A tryptophan, joined by two others on the target's strands, gives this binding site an aromatic patch, while other parts of the site are rich in acidic side chains. The target is an (S)-ureidoglycine aminohydrolase cupin domain-containing protein from Arenimonas, and the binder is a nanobody.

Target sequence: MSSPHVISLPVAVAHEESPVAADRVLSGEPVQSTWLEYADEGSGFYVGRWRCTPGKWRIAYTEQEYCLVLSGTSVLTAEDGTALTVRAGDAFVIPAGFRGTWEVLETTTKRFVIHEPAGGG

Starting nanobody: DVQLVESGGGLVQAGGSLRLSCAASGFSISSVSMYWGRQAPGKGREWVSGISVSEDDTAYASSVKGRFTISRDNAKNTLYLQMNNLKPEDTALYYCARKDFGPGGKYYWGQGTQVTVSS

The two are predicted to dock like this:
């Protein structure tokens, strides 16, 4: 028995393209692509990249998410109207319990790390 | 609406084989990555296998590698898990899942199909 090894990213991964779920969309027809680079289902820990075309949709988080924007422009707006505009090089955390909207103004690519505590979903 | 319905479970002797099916509706399985997971009595959920949009990109938990094979039939919108050389520790509720990791994304899984492997 040996300890686990360090995993270099990116790993060979499939990516997928899908529209943002229509029941959440407020404007546009955003289409997202996801590259899942690492997943540990037992701990709810996920690492990857994401790309999405312009549009706006509702978001509600049970998970914590770290984001680093690689390109594009997006706006996160809380329920109280407080807005954060993010661009290439910006990093931020979406905490569990956040509710609001994500709007892609210019096609946005980000790296993400997600932690979803046990019993999420 | 998204639905995932698993079938093909049952009681089987150790060393036997089963093929599970997961019929998807409300989305095309050709457009997303799909997963099989399992939950043994009194334990948490365990990831078993995944298949990408590209059918040649598959992954398996070490406990099942070489014994289980994931596949899909895009025309039937159905995911499969071929389970060979079954062992008592494979006893679990098996479910298929689709996960959306984008902001606001939802995790979907079915109710599962029971697999029981007797010694």
């Amino acid at each position: 028995m040996s300890s686990p090894h360090v995993i270099s990213l990116p790993v060979a991964v499939a990516h997928e393209e899908s529209p943002v779920a229509a029941d959440r969309v407020l404007s546009g027809e955003p289409v997202q692509s996801t590259w899942l680079e690492y997943a540990d289902e037992g701990s709810g820990f996920y690492v990857g990249r994401w790309r999405c075309t312009p549009g706006k949709w509702r978001i509600a988080y049970t998970e914590q998410e770290y984001c680093l924007v690689l390109s594009g422009t997006s706006v996160l707006t809380a329920e109280d109207g407080t807005a954060l505009t993010v661009r290439a090089g910006d990093a931020f955390v979406i905490p569990a319990g956040f509710r609001g909207t994500w709007e892609v103004l210019e096609t946005t690519t980000k790296r993400f790390v997600i932690h979803e505590p046990a019993g999420g979903g | 609406d998204v639905q995932l319905v698993e079938s093909g479970g049952g009681l089987v002797q150790a060393g036997g084989s089963l093929r599970l099916s997961c019929a998807a509706s409300g989305f095309s399985i050709s457009s997303v990555s799909m997963y099989w997971g399992r939950q043994a009595p009194g334990k948490g959920r365990e990831w078993v296998s995944g298949i990408s949009v590209s059918e040649d990109d598959t992954a398996y938990a070490s406990s099942v590698k070489g014994r289980f094979t994931i596949s899909r039939d895009n025309a039937k919108n159905t995911l499969y898990l071929q389970m060979n050389n079954l062992k008592p520790e494979d006893t679990a509720l098996y479910y298929c899942a689709r996960k959306d990791f984008g902001p606001g994304g939802k995790y979907y899984w079915g109710q599962g199909t029971q697999v029981t492997v007797s010694s």

Residues are numbered sequentially along each chain, without an antibody numbering scheme. Every structure and binding outcome here is a computer prediction rather than a measurement.

## Mutant 1: Gly102Arg

Can arginine replace the binder's Gly102, a CDR3 residue that only grazes target Gln32 and Trp50?

Result: The mutation is predicted to be deleterious. No reliable pose emerges, so a lack of room for arginine is only a guess.

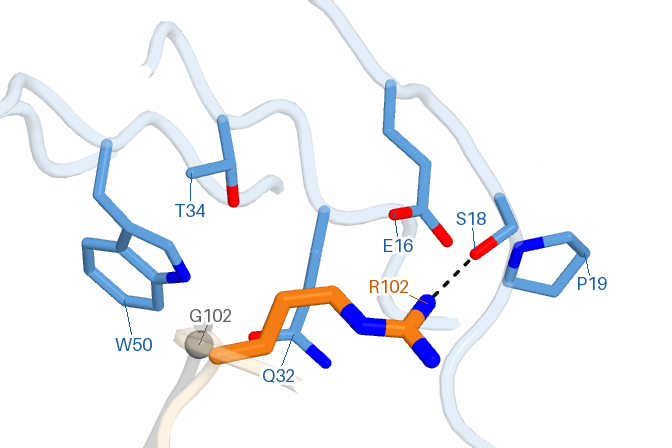
Gly102Arg, with the old residue in gray, the new in orange, and target residues including Gln32 and Trp50 in blue. The close-ups each come from a single predicted structure, whose polar contacts are dashed; the text counts only contacts that most of the models share.

## Mutant 2: Val53Ile/Lys99Arg

Binder Val53 in CDR2 brushes target Ala14, while Lys99 in CDR3 salt-bridges to target Glu41 and hydrogen-bonds to Tyr46. What do two conservative mutations do together?

Result: The pair is predicted to be beneficial and becomes the running best. Ile53 packs against target Leu36, Arg99 pairs with Glu116, and binder Ser52 and Asp57 now meet target Glu41 and Asp40, respectively. Better packing or the relocated salt bridge could be responsible, but neither mutation is tested alone.

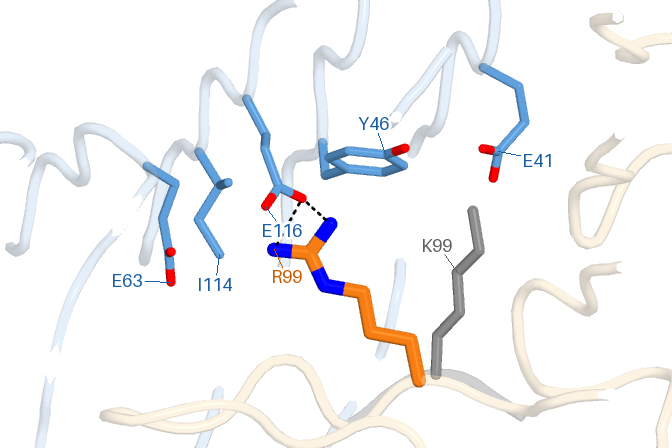
Lys99Arg with target Glu41, Tyr46 and Glu116.

## Mutant 3: Ile53Leu

Binder Ile53 rests on target Leu36. Does its isomer, leucine, behave differently?

Result: Leucine is predicted to be beneficial and is carried forward. It keeps Leu36 and adds target Tyr38 and Ala39, while binder Pro103 gains a backbone hydrogen bond to target Arg24. Branching farther from the backbone probably fits this hydrophobic strand better.

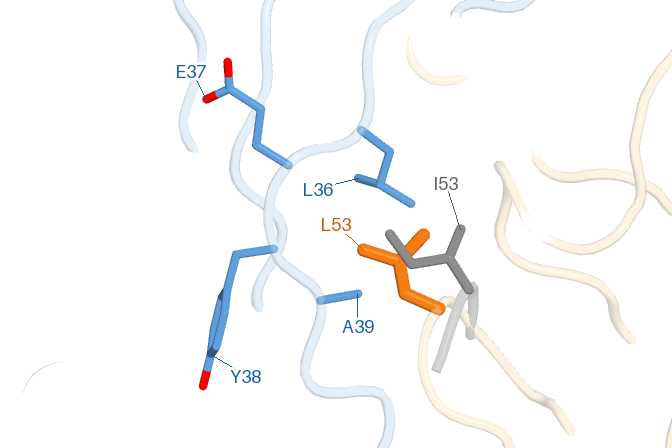
Ile53Leu with target Leu36, Tyr38 and Ala39.

## Mutant 4: Pro103Ile

In CDR3, Pro103 lies against target Trp50, Trp57, Trp102 and Lys110, with backbone hydrogen bonds to Arg24 and Trp57. How does isoleucine compare?

Result: It is predicted to be strongly deleterious. Ile103 keeps Arg24 and Trp50 and adds Gln32 but loses the other partners, and new CDR3 bonds to target Glu63 do not compensate. Proline's compact ring likely suits the aromatic patch while stiffening the loop.

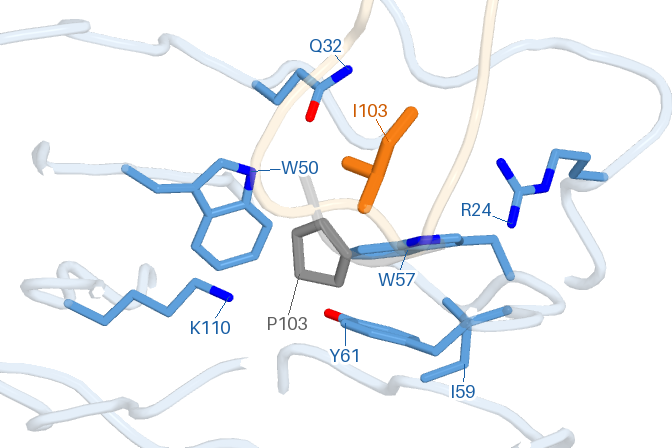
Pro103Ile with target Arg24, Trp50, Trp57 and Lys110.

## Mutant 5: Val32Thr

Val32 in CDR1 leans on target Glu16. What happens with threonine, similar in shape but polar?

Result: This mutant is predicted to be neutral and is set aside. Thr32 skims target Leu36. Binder Tyr107 gains a hydrogen bond to the target's Gly120 backbone while Leu53 loses target Tyr38, changes that may cancel.

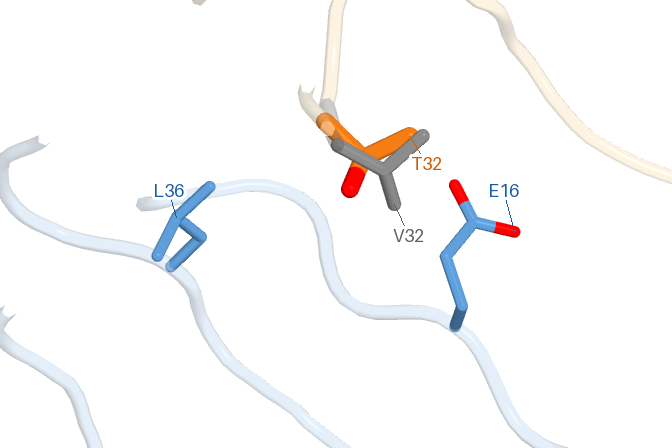
Val32Thr with target Glu16 and Leu36.

## Mutant 6: Ser52Gly

Ser52 in CDR2 sits against target Glu41. What if its side chain is removed?

Result: Removal is predicted to be beneficial, and Gly52 joins the running best. It makes only faint contact with target Ala39 and Glu41, so the gain may come from giving its neighbours room to settle.

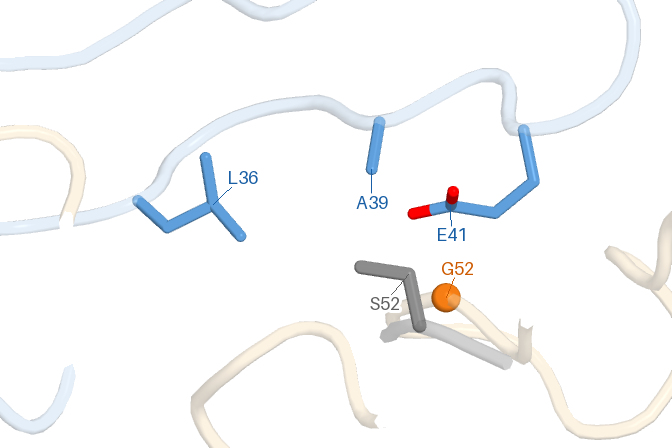
Ser52Gly with target Leu36, Ala39 and Glu41.

## Mutant 7: Ser33Ile/Asp57Leu

Ser33 in CDR1 hydrogen-bonds to target Glu41. Asp57 in CDR2 presses against target Asp40 and Glu41, despite sharing their charge, and bonds to the Glu41 backbone. How do hydrophobic replacements fare?

Result: Together they are predicted to be strongly deleterious. Ile33 reaches target Leu36, Leu57 finds no lasting partner, and binder Ser31, Tyr35 and Leu53 lose contacts. The acidic loop probably needs polar partners, though the blame cannot be divided between the mutations.

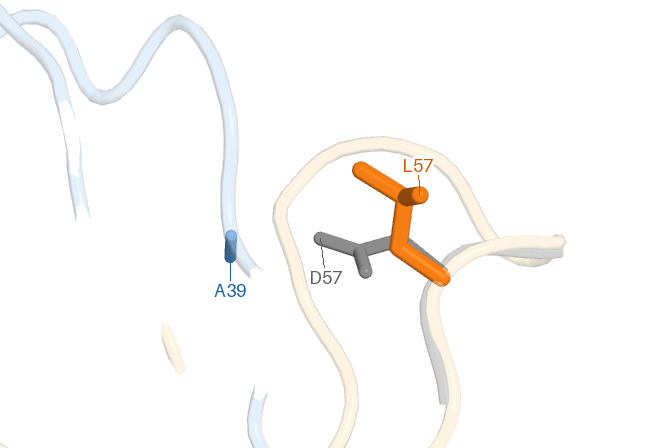
Asp57Leu near target Ala39, with the old binder overlaid on the new pose.

## Mutant 8: Ser31Val

Ser31 in CDR1 hydrogen-bonds to target Glu16. Does swapping in valine matter?

Result: The swap is predicted to be neutral, so serine stays. Val31 packs against target Ala14 instead, suggesting that the hydrogen bond is dispensable.

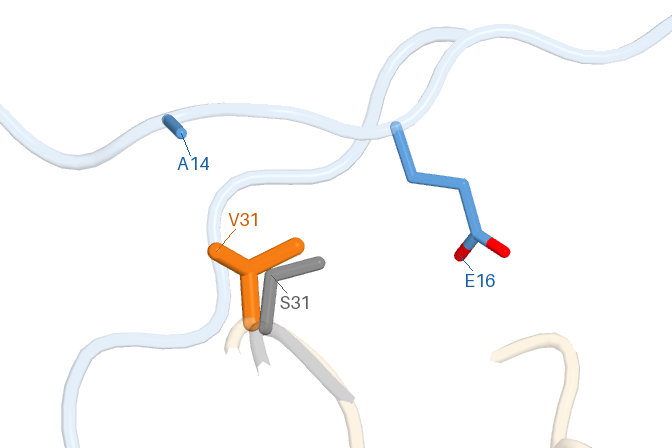
Ser31Val with target Ala14 and Glu16.

## Mutant 9: Ile51Asn

Ile51 in CDR2 hardly reaches target Glu41. What does a polar asparagine do here?

Result: Asparagine is predicted to be neutral and is not kept. Its contact is just as marginal, which may explain the tolerance. Binder Ser31 and Phe101 gain packing without evident benefit.

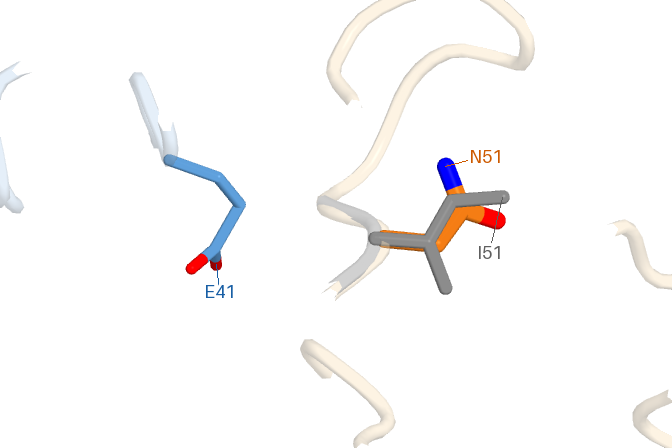
Ile51Asn with target Glu41.

## Mutant 10: Asp57Lys

Binder Asp57 lies against the acidic target residues Asp40 and Glu41. What does reversing its charge do?

Result: The reversal is predicted to be strongly deleterious. Lys57 forms no salt bridge and only grazes target Tyr38, Ala39 and Glu41, while binder Ser31 and Leu53 lose contacts. Aspartate's fit and its hydrogen bond to the Glu41 backbone apparently outweigh the repulsion.

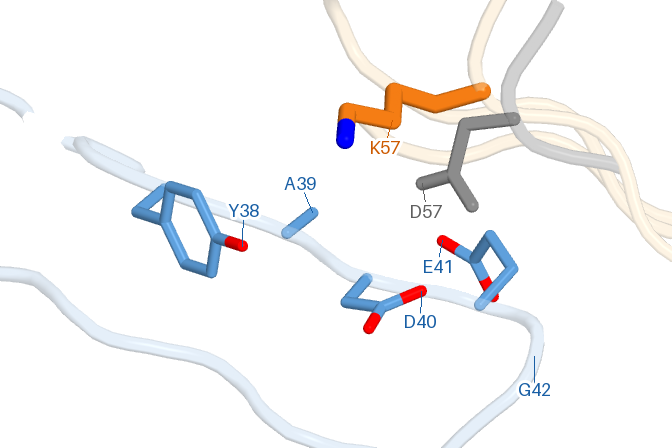
Asp57Lys with target Tyr38, Asp40 and Glu41.

## Mutant 11: Gly104Pro

Gly104 in CDR3 makes a backbone hydrogen bond to target Arg24. How does the loop respond to a rigid proline?

Result: Proline is predicted to be deleterious. It gains target Ile59, Ala60 and Tyr61, but binder positions 100, 103 and 104 lose their bonds to Arg24, and Pro103 leaves target Trp57. The loop probably needs a shape that glycine permits.

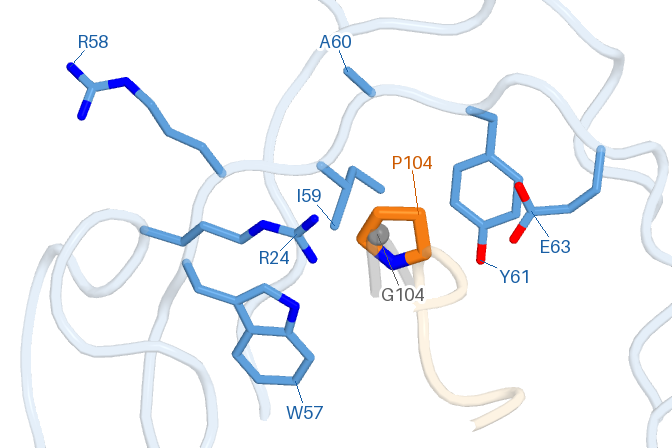
Gly104Pro with target Arg24, Trp57, Ile59 and Tyr61.

## Mutant 12: Pro103Ile with Gly52

Binder Pro103 still contacts the target's tryptophans, Lys110 and Arg24. How does isoleucine fare now that the binder carries Gly52?

Result: Again it is predicted to be deleterious, though less severely. Ile103 packs against target Gln32 and Trp57 and keeps the Arg24 bond, but binder Asp100 loses its Arg24 salt bridge. In both backgrounds, isoleucine seems unable to cover the whole aromatic patch.

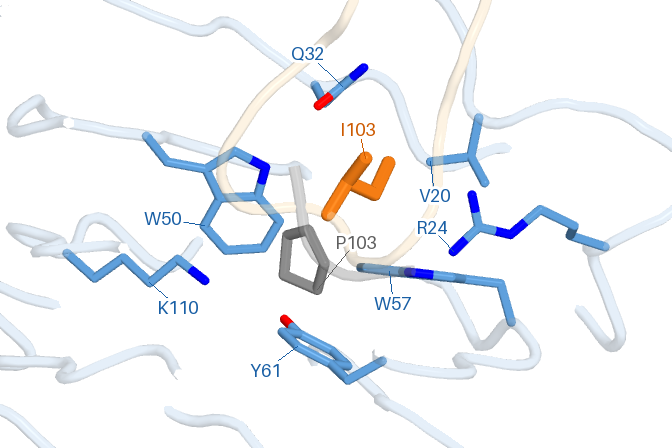
Pro103Ile with target Arg24, Gln32, Trp50 and Trp57.

## Mutant 13: Ser31Gly

What if binder Ser31, hydrogen-bonded to target Glu16, shrinks to glycine?

Result: The effect is predicted to be neutral, leaving the running best unchanged. Gly31 merely brushes target Leu36. As with valine, losing the hydrogen bond appears to cost little.

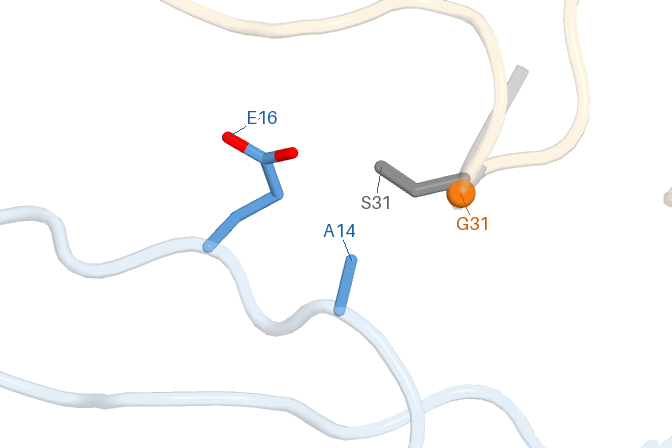
Ser31Gly with target Ala14 and Glu16.

## Mutant 14: Val32Thr with Gly52

Binder Val32 still rests on target Glu16. What does threonine do in the Gly52 background?

Result: Here it is predicted to be beneficial and enters the running best. Thr32 lightly touches target Glu16 and Leu36, and binder Ser31 gains packing with target Ala14. These contacts do not clearly explain why a previously neutral mutation now helps.

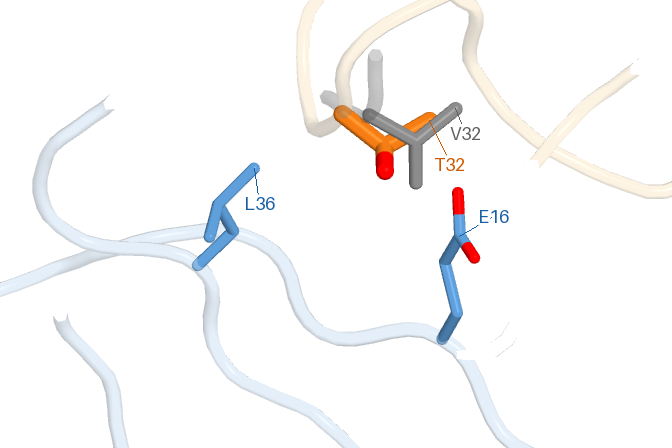
Val32Thr beside target Glu16 and Leu36.

## Mutant 15: Gly52Glu

Binder Gly52 lies just within reach of target Ala39 and Glu41. What happens with glutamate in its place?

Result: Glutamate is predicted to be strongly deleterious, and the complex has no trustworthy pose. Crowding and repulsion from Glu41 are plausible causes, and crowding would also fit glycine's advantage over serine.

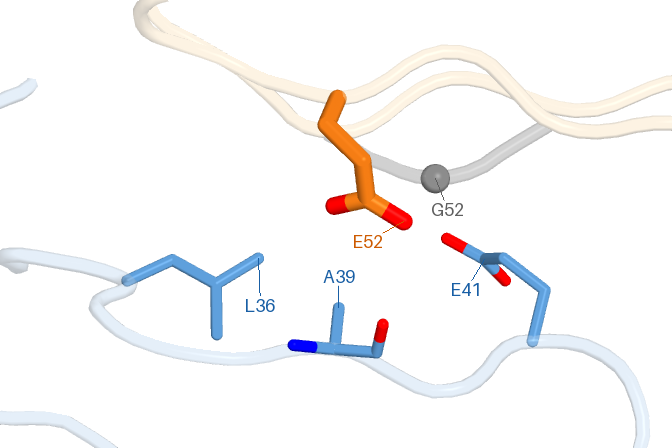
Gly52Glu with target Leu36, Ala39 and Glu41.

## Mutant 16: Phe101Pro/Gly105Asp

In CDR3, Phe101 nestles against target Leu36, Tyr46 and Phe112, while Gly105 skims Arg24. What follows from changing both?

Result: The double mutant is predicted to be strongly deleterious. Pro101 keeps target Phe112 and adds Thr34 but gives up Leu36 and Tyr46. Asp105 has no stable partner, and binder Asp100 loses its bond to target Gln32. Lost aromatic packing could explain this, as could a distorted loop from either mutation.

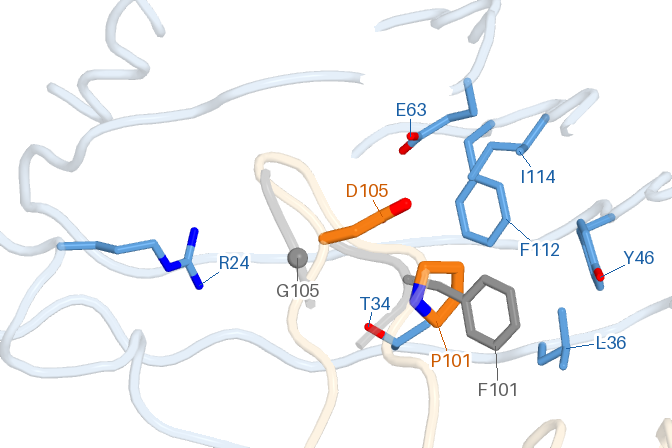
Phe101Pro/Gly105Asp with target Arg24, Leu36, Tyr46 and Phe112.

## What this target wants

The best design overall is mutant 14, Val32Thr/Ser52Gly/Val53Leu/Lys99Arg relative to the start. Its predicted binding is far better than the starting nanobody's, and its interface is modelled with confidence.

Final sequence: DVQLVESGGGLVQAGGSLRLSCAASGFSISSTSMYWGRQAPGKGREWVSGIGLSEDDTAYASSVKGRFTISRDNAKNTLYLQMNNLKPEDTALYYCARRDFGPGGKYYWGQGTQVTVSS

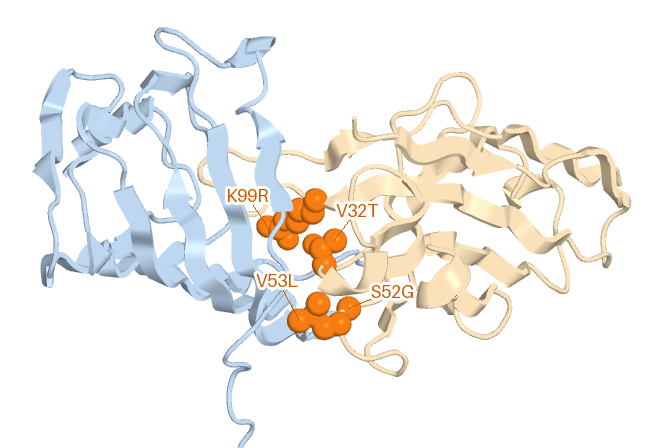
The final complex, with the target pale blue, the binder pale orange and the mutated side chains as orange spheres.

The predictions favor a CDR3 with proline at 103 against the target's tryptophans, flanked by glycines at 102 and 104. Binder Phe101 covers target Leu36, Tyr46 and Phe112, while Arg99 and Asp100 pair with target Glu116 and Arg24, although none of these three binder residues is tested alone.

In CDR2, they favor leucine at 53 along target Leu36 to Tyr38, glycine at 52, and aspartate at 57 bonded to the target's Glu41 backbone. In CDR1, Ser33 and Tyr35 offer hydrogen bonds to Glu41, and threonine at 32 helps once Gly52 is present. Binder positions 31 and 51 tolerate the replacements tried.

The changes to avoid are large charged residues at binder positions 52 and 102, isoleucine at 103, proline at 104, and hydrophobic residues at 33 and 57 together. Lysine at 57 is also disfavored, so a nearby like charge is not enough reason to replace a residue that packs and hydrogen-bonds well.